# Mutating a nanobody against 8-oxo-dGTP diphosphatase

The target is 8-oxo-dGTP diphosphatase from Rhodobacterales: MNKRSSQYACALIVRDNQVLLGRRAHFRAAYPNCWDFIGGKIETGESKEAALTRELAEEIAIVPTNPIYFEKIEDKHVCTDQPPVYHFYKVTEWQNGDPHINNHEHAHLAWFTLEQACDLSNLALPEYRNLLRSLLK

The starting nanobody and first baseline, numbered sequentially: QWQLVESGGGLVQAGGSLRLSCTASGFLVSRRYMGWYRQTAGNEREWVAFITRGGRTNYADSVKGRFTISRDNAKNTVYLQMNSLKPEDTAVYYCATPNPGDPDKLSWGQGTPVTVSS

In silico complex, binder last:
Amino acid sequence: MNKRSSQYACALIVRDNQVLLGRRAHFRAAYPNCWDFIGGKIETGESKEAALTRELAEEIAIVPTNPIYFEKIEDKHVCTDQPPVYHFYKVTEWQNGDPHINNHEHAHLAWFTLEQACDLSNLALPEYRNLLRSLLK
Amino acid sequence: QWQLVESGGGLVQAGGSLRLSCTASGFLVSRRYMGWYRQTAGNEREWVAFITRGGRTNYADSVKGRFTISRDNAKNTVYLQMNSLKPEDTAVYYCATPNPGDPDKLSWGQGTPVTVSS
């Protein structure tokens, strides 16, 4: 039987040539206390875009407008047999004001320039550095 | 079937050291993200350290500088070297790995108790 990998919708939220990252709460199953993008698991019957919108509202209280599909990353650092799949959308416009922590999944939110983000020792995935170089100047 | 078996726990005086072992069967620790967690009575398990498939490590703030996670691929074993132990390190220690394709769920070992006396 073919098992499907978990699918995730994640946001590359950009303002003033900076990206928003969240520090994963210490109780998260993978990569606790690491800086990661905002997003979450796509539920059964849910589109990637619907999942993105739901997760941004739940986690940081914003509603994205016109998100643009950017890139797919598989997390082979967890395992290779059914690696989790992350779908990234670029988000440069949103409603409901400034992002802020709205649930317990992240301990901190912060904006980073490319240089600042790439210098983080605790990024969840090392592949994020190349993703960020494609996203920011 | 996957199994994780922890060992090396025991009673130790504050300031002492212990090395915990977690031996896996059914899968290779070299191919998976592995973590250590601990649990005190009446509380949820808390994360202590992880090591990724490629060997990158990270630690909870409360143990950083005192604890080291490592692995021996030939023995299919992950270690937690615990130095400068404090009474607040008293807990049952568990190793764990995310389920295939679902990093939100963990497979756990049975745990090994550690008591640090003052």
């Amino acid at each position: 039987m073919n098992k499907r990998s978990s699918q995730y919708a994640c946001a590359l939220i950009v303002r003033d040539n900076q990206v928003l990252l969240g520090r994963r709460a210490h109780f998260r199953a993978a990569y606790p206390n690491c800086w990661d993008f905002i997003g979450g698991k796509i539920e059964t019957g849910e589109s990637k875009e619907a999942a993105l919108t739901r997760e941004l509202a739940e986690e940081i209280a914003i509603v994205p407008t016109n998100p643009i599909y950017f890139e797919k990353i598989e997390d082979k650092h967890v395992c290779t047999d059914q690696p989790p799949v992350y779908h990234f959308y670029k988000v440069t416009e949103w409603q409901n004001g400034d992002p802020h922590i709205n649930n317990h999944e992240h301990a901190h939110l912060a904006w980073f320039t490319l240089e600042q983000a790439c210098d983080l020792s605790n990024l969840a995935l090392p592949e994020y550095r190349n993703l960020l170089r494609s996203l920011l100047k | 079937q996957w199994q994780l078996v922890e060992s090396g726990g025991g009673l130790v005086q504050a300031g002492g050291s212990l090395r915990l072992s977690c031996t896996a069967s059914g899968f290779l620790v070299s191919r998976r993200y592995m973590g250590w967690y601990r649990q005190t009575a009446g509380n949820e398990r808390e994360w202590v350290a992880f090591i990724t498939r490629g060997g990158r490590t990270n630690y909870a703030d409360s143990v950083k500088g005192r604890f080291t996670i490592s692995r021996d691929n030939a023995k299919n074993t992950v270690y937690l070297q615990m130095n400068s132990l404090k009474p607040e390190d008293t807990a049952v220690y568990y190793c764990a790995t995310p389920n295939p394709g679902d990093p939100d769920k963990l497979s756990w070992g049975q745990g090994t108790p550690v008591t640090v006396s003052s």

Every structure and effect on binding described here is computed rather than measured.

## Phe50Leu

Problem: Can a smaller, nonaromatic side chain serve in the binder's CDR2, as in Phe50Leu?

Solution: Predicted affinity decreases sharply, so Phe50 stays. Its ring rests against target Tyr31, Pro32 and Cys34. Leucine may cover this patch poorly, but the candidate cannot be placed reliably enough to compare contacts.

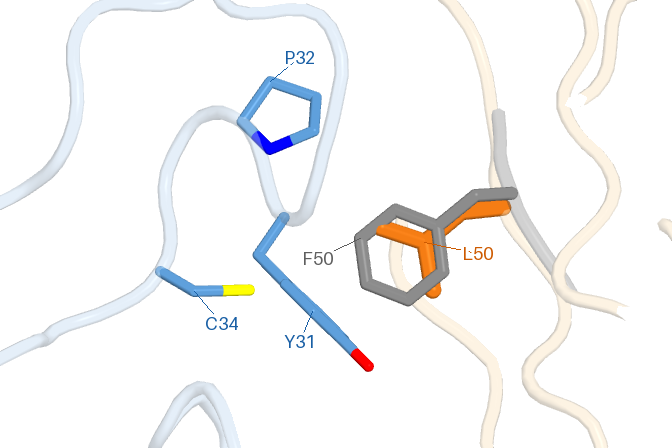
Phe50Leu beside target Tyr31, Pro32 and Cys34, with the old side chain gray, the new one orange and the target blue. Here and below, any dashes link polar atoms that lie close in one sampled model; the text follows the consensus of the predictions, so the two can differ.

## Pro98Leu

Problem: What follows when Pro98Leu replaces a compact ring in CDR3 with a branched side chain?

Solution: Predicted affinity increases, and this becomes the baseline. Proline touches only target Val78, while leucine also reaches Ala29 and Ala30, probably burying more nonpolar surface.

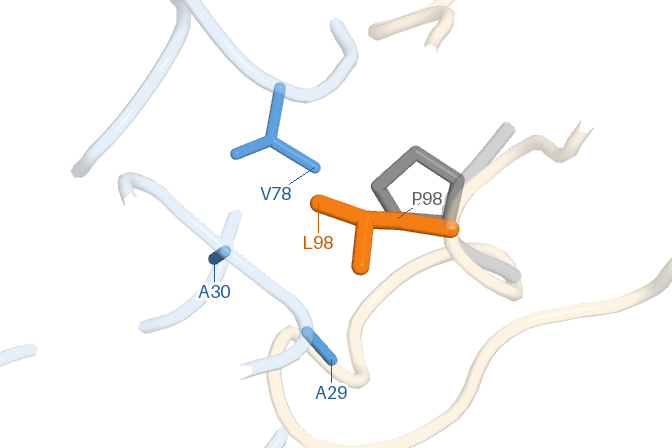
Pro98Leu with target Ala29, Ala30 and Val78.

## Arg53Gln

Problem: Arg53Gln removes a positive charge from CDR2. Does it matter?

Solution: Predicted affinity is about the same, and the baseline stands. Glutamine loses arginine's hydrogen bond to the target's Lys76 backbone and its contact with Cys79. It keeps the backbone pairing with target His77 and the packing against His77 and Thr80, so the charge seems dispensable.

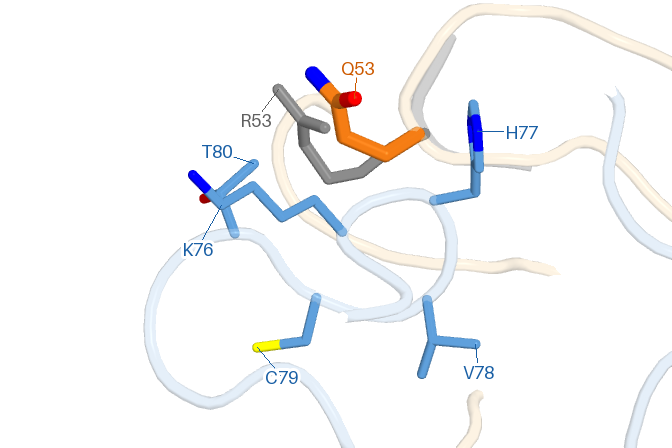
Arg53Gln with target Lys76 through Thr80.

## Arg53Ser

Problem: How does a much shorter polar residue fare there, with Arg53Ser?

Solution: Predicted affinity increases, so Ser53 is carried forward. Serine gives up packing against target Cys79 and Thr80, but hydrogen bonds to the backbones of Lys76 and His77. Meanwhile, binder Arg31 gains a backbone hydrogen bond with target Thr80 and a salt bridge with Asp81, and binder Arg32 meets target Cys79. Being shorter than arginine or glutamine, serine may let CDR1 settle closer.

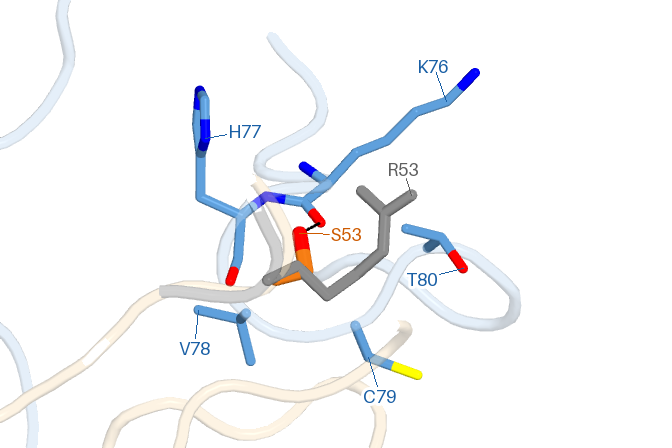
Arg53Ser with target Lys76 through Thr80.

## Arg31Ser

Problem: What does the same exchange do in CDR1, as Arg31Ser?

Solution: Predicted affinity hardly moves, and Arg31 remains. The salt bridge to target Asp81 goes, but serine keeps the backbone hydrogen bond with Thr80 and lies against that residue. The bridge may contribute little, or the packing may offset its loss.

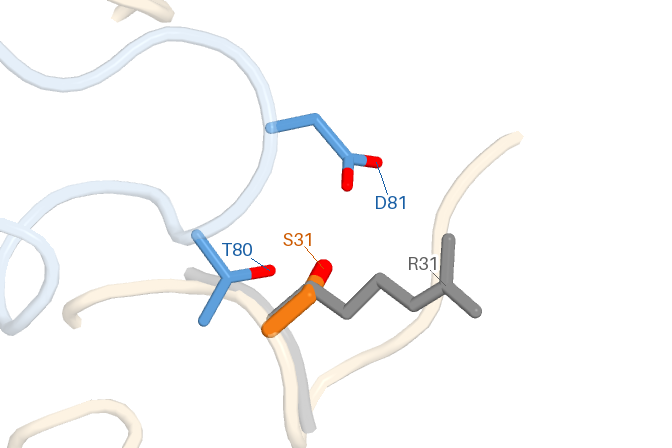
Arg31Ser with target Thr80 and Asp81.

## Lys105Trp

Problem: Lys105Trp trades a flexible, charged CDR3 side chain for a large aromatic one. What happens?

Solution: Predicted affinity decreases, and the mutation is dropped. Both residues merely graze target Ala29, so the contacts do not explain the decline.

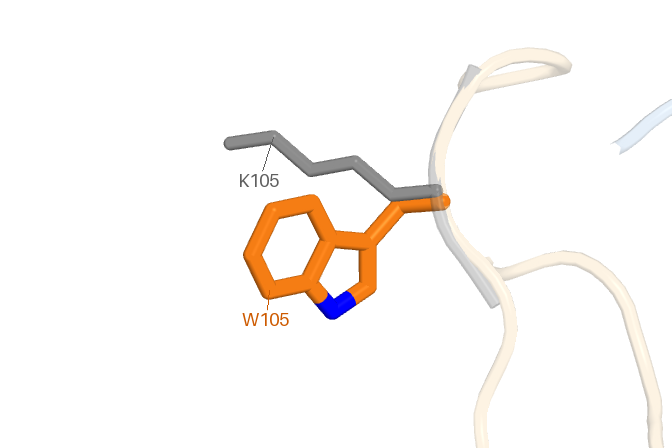
Lys105Trp, with no target residue near enough to draw.

## Thr52Gln

Problem: What comes of lengthening a polar side chain in CDR2 through Thr52Gln?

Solution: A large decrease in predicted affinity keeps Thr52 in place. Glutamine retains threonine's contact with target His77, reaches Tyr31 and hydrogen bonds to the Ala124 backbone. Binder Arg32, Tyr33 and Ser53 also gain hydrogen bonds.

However, binder Arg31 loses its bonds to target Thr80 and Asp81, and binder Tyr33 loses its bond to the target's Tyr31 backbone. The longer side chain may push its neighbours into a less favorable arrangement.

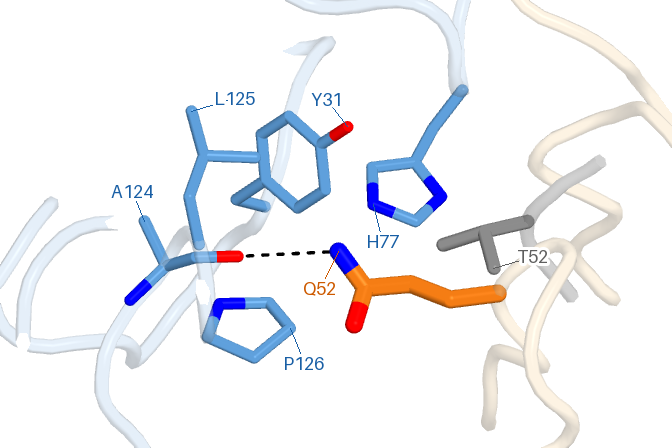
Thr52Gln with target Tyr31, His77 and Ala124.

## Leu98Pro

Problem: With Ser53 now in the binder, what does restoring proline through Leu98Pro do?

Solution: Predicted affinity decreases, so Leu98 is retained. Proline keeps target Val78 but no longer reaches Ala29 or Ala30, again suggesting that covering them matters. Binder Arg31 also loses its salt bridge to target Asp81, and binder Pro100 its contact with target Gln82.

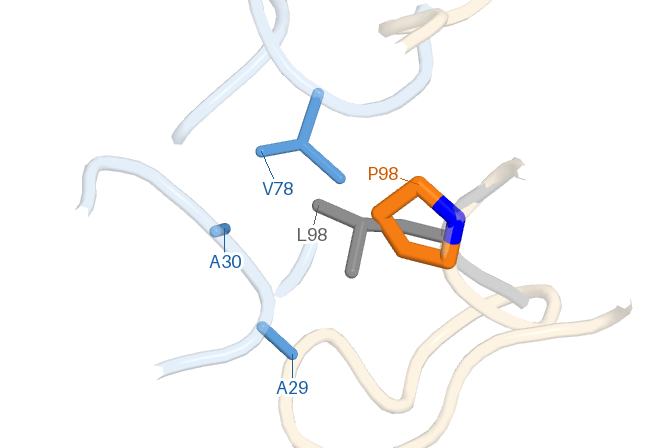
Leu98Pro with target Ala29, Ala30 and Val78.

## Asp104Tyr

Problem: How does CDR3 respond when Asp104Tyr swaps a small acid for an aromatic ring?

Solution: Predicted affinity decreases steeply, and the baseline holds. Tyrosine still leans on target Tyr8 but lacks aspartate's hydrogen bond to it, and binder Arg31 loses its bridge to target Asp81. Packing alone apparently cannot replace the polar interaction.

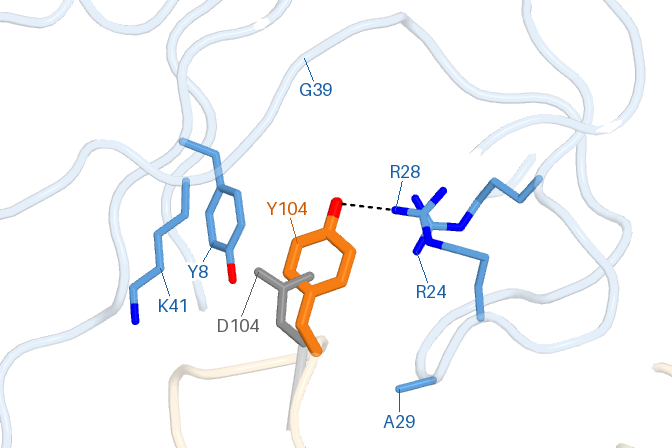
Asp104Tyr with target Tyr8, Arg24, Arg28 and Lys41.

## Pro103Ile

Problem: Next door in CDR3, what is the effect of a branched hydrophobic residue, Pro103Ile?

Solution: Predicted affinity increases, making this the baseline. Proline contacts target Tyr8 and Pro84. Isoleucine keeps both and adds Ala30 and Tyr86, while its backbone, which unlike proline's has an amide hydrogen, bonds to Tyr8. These gains plausibly outweigh binder Asp104's lost packing against target Tyr8.

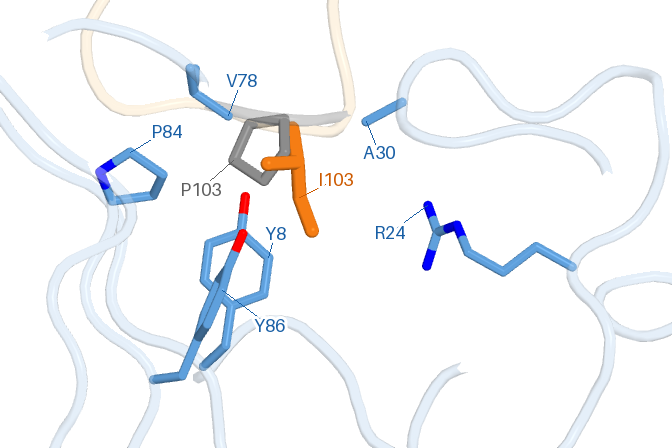
Pro103Ile with target Tyr8, Ala30, Pro84 and Tyr86.

## Asn99Gln

Problem: Asn99Gln extends a CDR3 amide by one carbon. What do you expect?

Solution: Predicted affinity is essentially unchanged, and Asn99 stays. Either amide only brushes target Val78. Binder Asp102 gains a hydrogen bond to target Ser6, while binder Lys105 approaches the similarly charged target Lys41, and these effects may cancel.

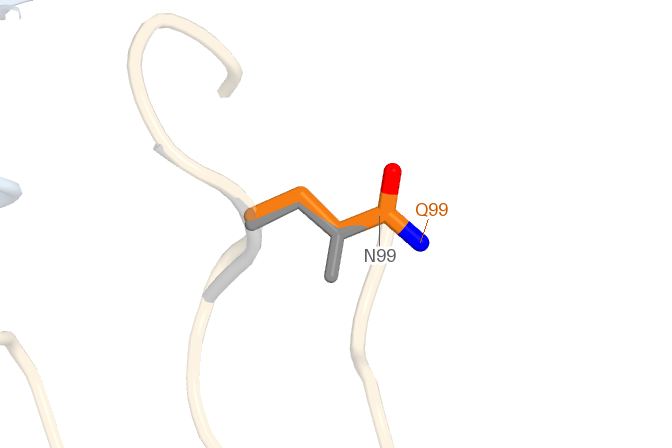
Asn99Gln, with no target residue close enough to show.

## Ile103Tyr

Problem: How does an aromatic ring compare with the branched CDR3 side chain in Ile103Tyr?

Solution: Predicted affinity decreases, so Ile103 remains. Tyrosine keeps target Pro84, meets Val78 and hydrogen bonds to the Gln82 backbone, but leaves Tyr8, Ala30 and Tyr86. Binder Gly101 loses its backbone pairing with target Ser6 and Gln82, suggesting that the ring displaces the loop.

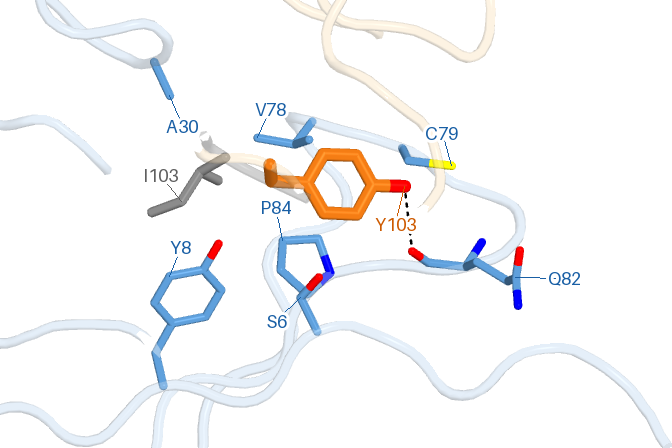
Ile103Tyr with target Tyr8, Val78, Gln82 and Pro84.

## Ile103Glu

Problem: And what if Ile103Glu puts a negative charge there?

Solution: The decrease in predicted affinity is large, and the candidate is set aside. Glutamate hydrogen bonds to target Ser6 and Tyr8, but of isoleucine's packing partners it keeps only Pro84. Binder Gly101 again loses its backbone pairing. The new bonds probably cannot repay these losses and the cost of placing a charge in largely nonpolar surroundings.

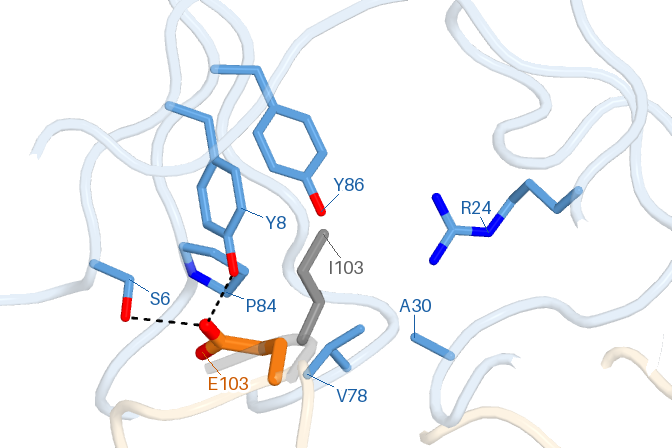
Ile103Glu with target Ser6, Tyr8, Pro84 and Tyr86.

## Asn58Ile

Problem: What changes when Asn58Ile makes a polar CDR2 position hydrophobic?

Solution: Predicted affinity stays roughly level, and Asn58 is kept. Asparagine skims target Pro32, Asn33, Cys34 and Asn122, while isoleucine skims Cys34 and Ser121. Although binder Arg56 gains a hydrogen bond to the target's Ser121 backbone, position 58 appears peripheral.

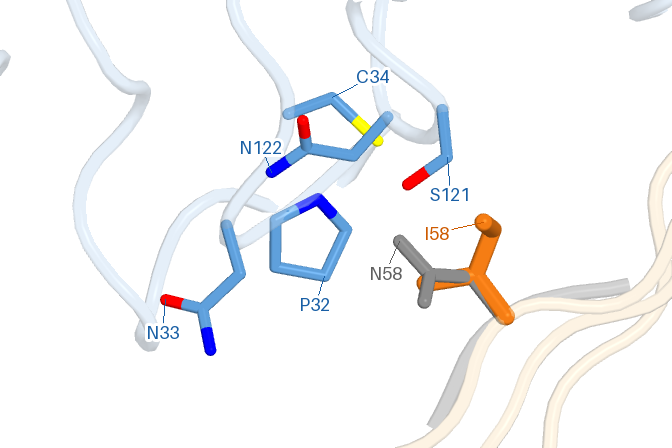
Asn58Ile with target Pro32, Asn33, Cys34, Ser121 and Asn122.

## Asp104Trp

Problem: With Ile103 beside it in CDR3, how does the bulky Asp104Trp fare?

Solution: Predicted affinity decreases, leaving the baseline intact. Aspartate now has both a hydrogen bond to target Tyr8 and a salt bridge with Lys41. Tryptophan exchanges them for contact with target Glu105, and binder Gly101 bonds to target Lys41 instead of Ser6. As with tyrosine, lost polar bonding is a likely cause.

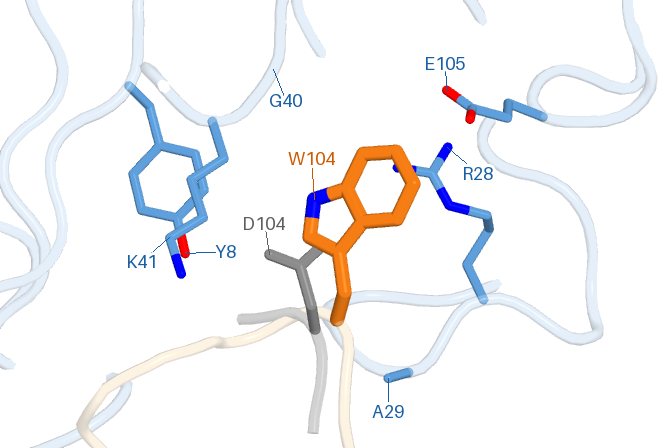
Asp104Trp with target Tyr8, Lys41 and Glu105.

## Arg53Ser/Pro98Leu/Pro103Ile

The best design combines these three mutations, with a confidently modelled interface and a large increase in predicted affinity over the start.

Its sequence: QWQLVESGGGLVQAGGSLRLSCTASGFLVSRRYMGWYRQTAGNEREWVAFITSGGRTNYADSVKGRFTISRDNAKNTVYLQMNSLKPEDTAVYYCATLNPGDIDKLSWGQGTPVTVSS

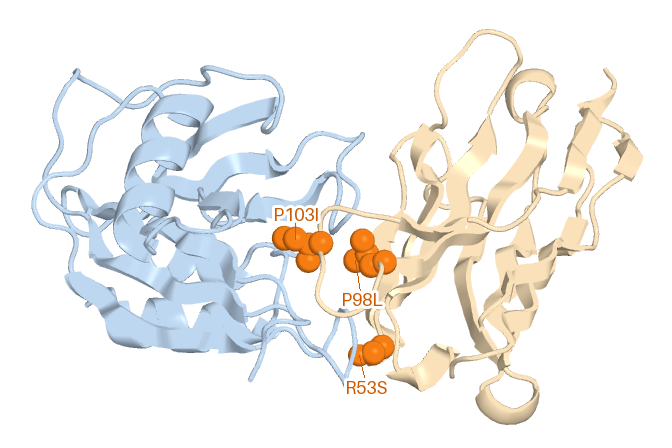
The whole final complex, with the target pale blue, the binder pale orange and the Arg53Ser/Pro98Leu/Pro103Ile side chains as orange spheres.

## What this target wants

The predictions favor branched hydrophobic residues in CDR3: Leu98 against target Ala29, Ala30 and Val78, and Ile103 against target Tyr8, Ala30, Pro84 and Tyr86. Beside them they favor a small acid, Asp104, facing target Tyr8 and Lys41. In CDR2 they favor aromatic Phe50 over target Tyr31, Pro32 and Cys34, and short, polar Thr52 and Ser53 beside target His77. Binder Tyr33 and Gly101, never mutated here, supply backbone hydrogen bonds that seem worth preserving.

On the binder, the predictions argue against leucine at 50, glutamine at 52, proline at 98, tyrosine or glutamate at 103, large aromatics at 104 and tryptophan at 105. Positions 31, 58 and 99 each tolerate the one substitution tried, without evident gain.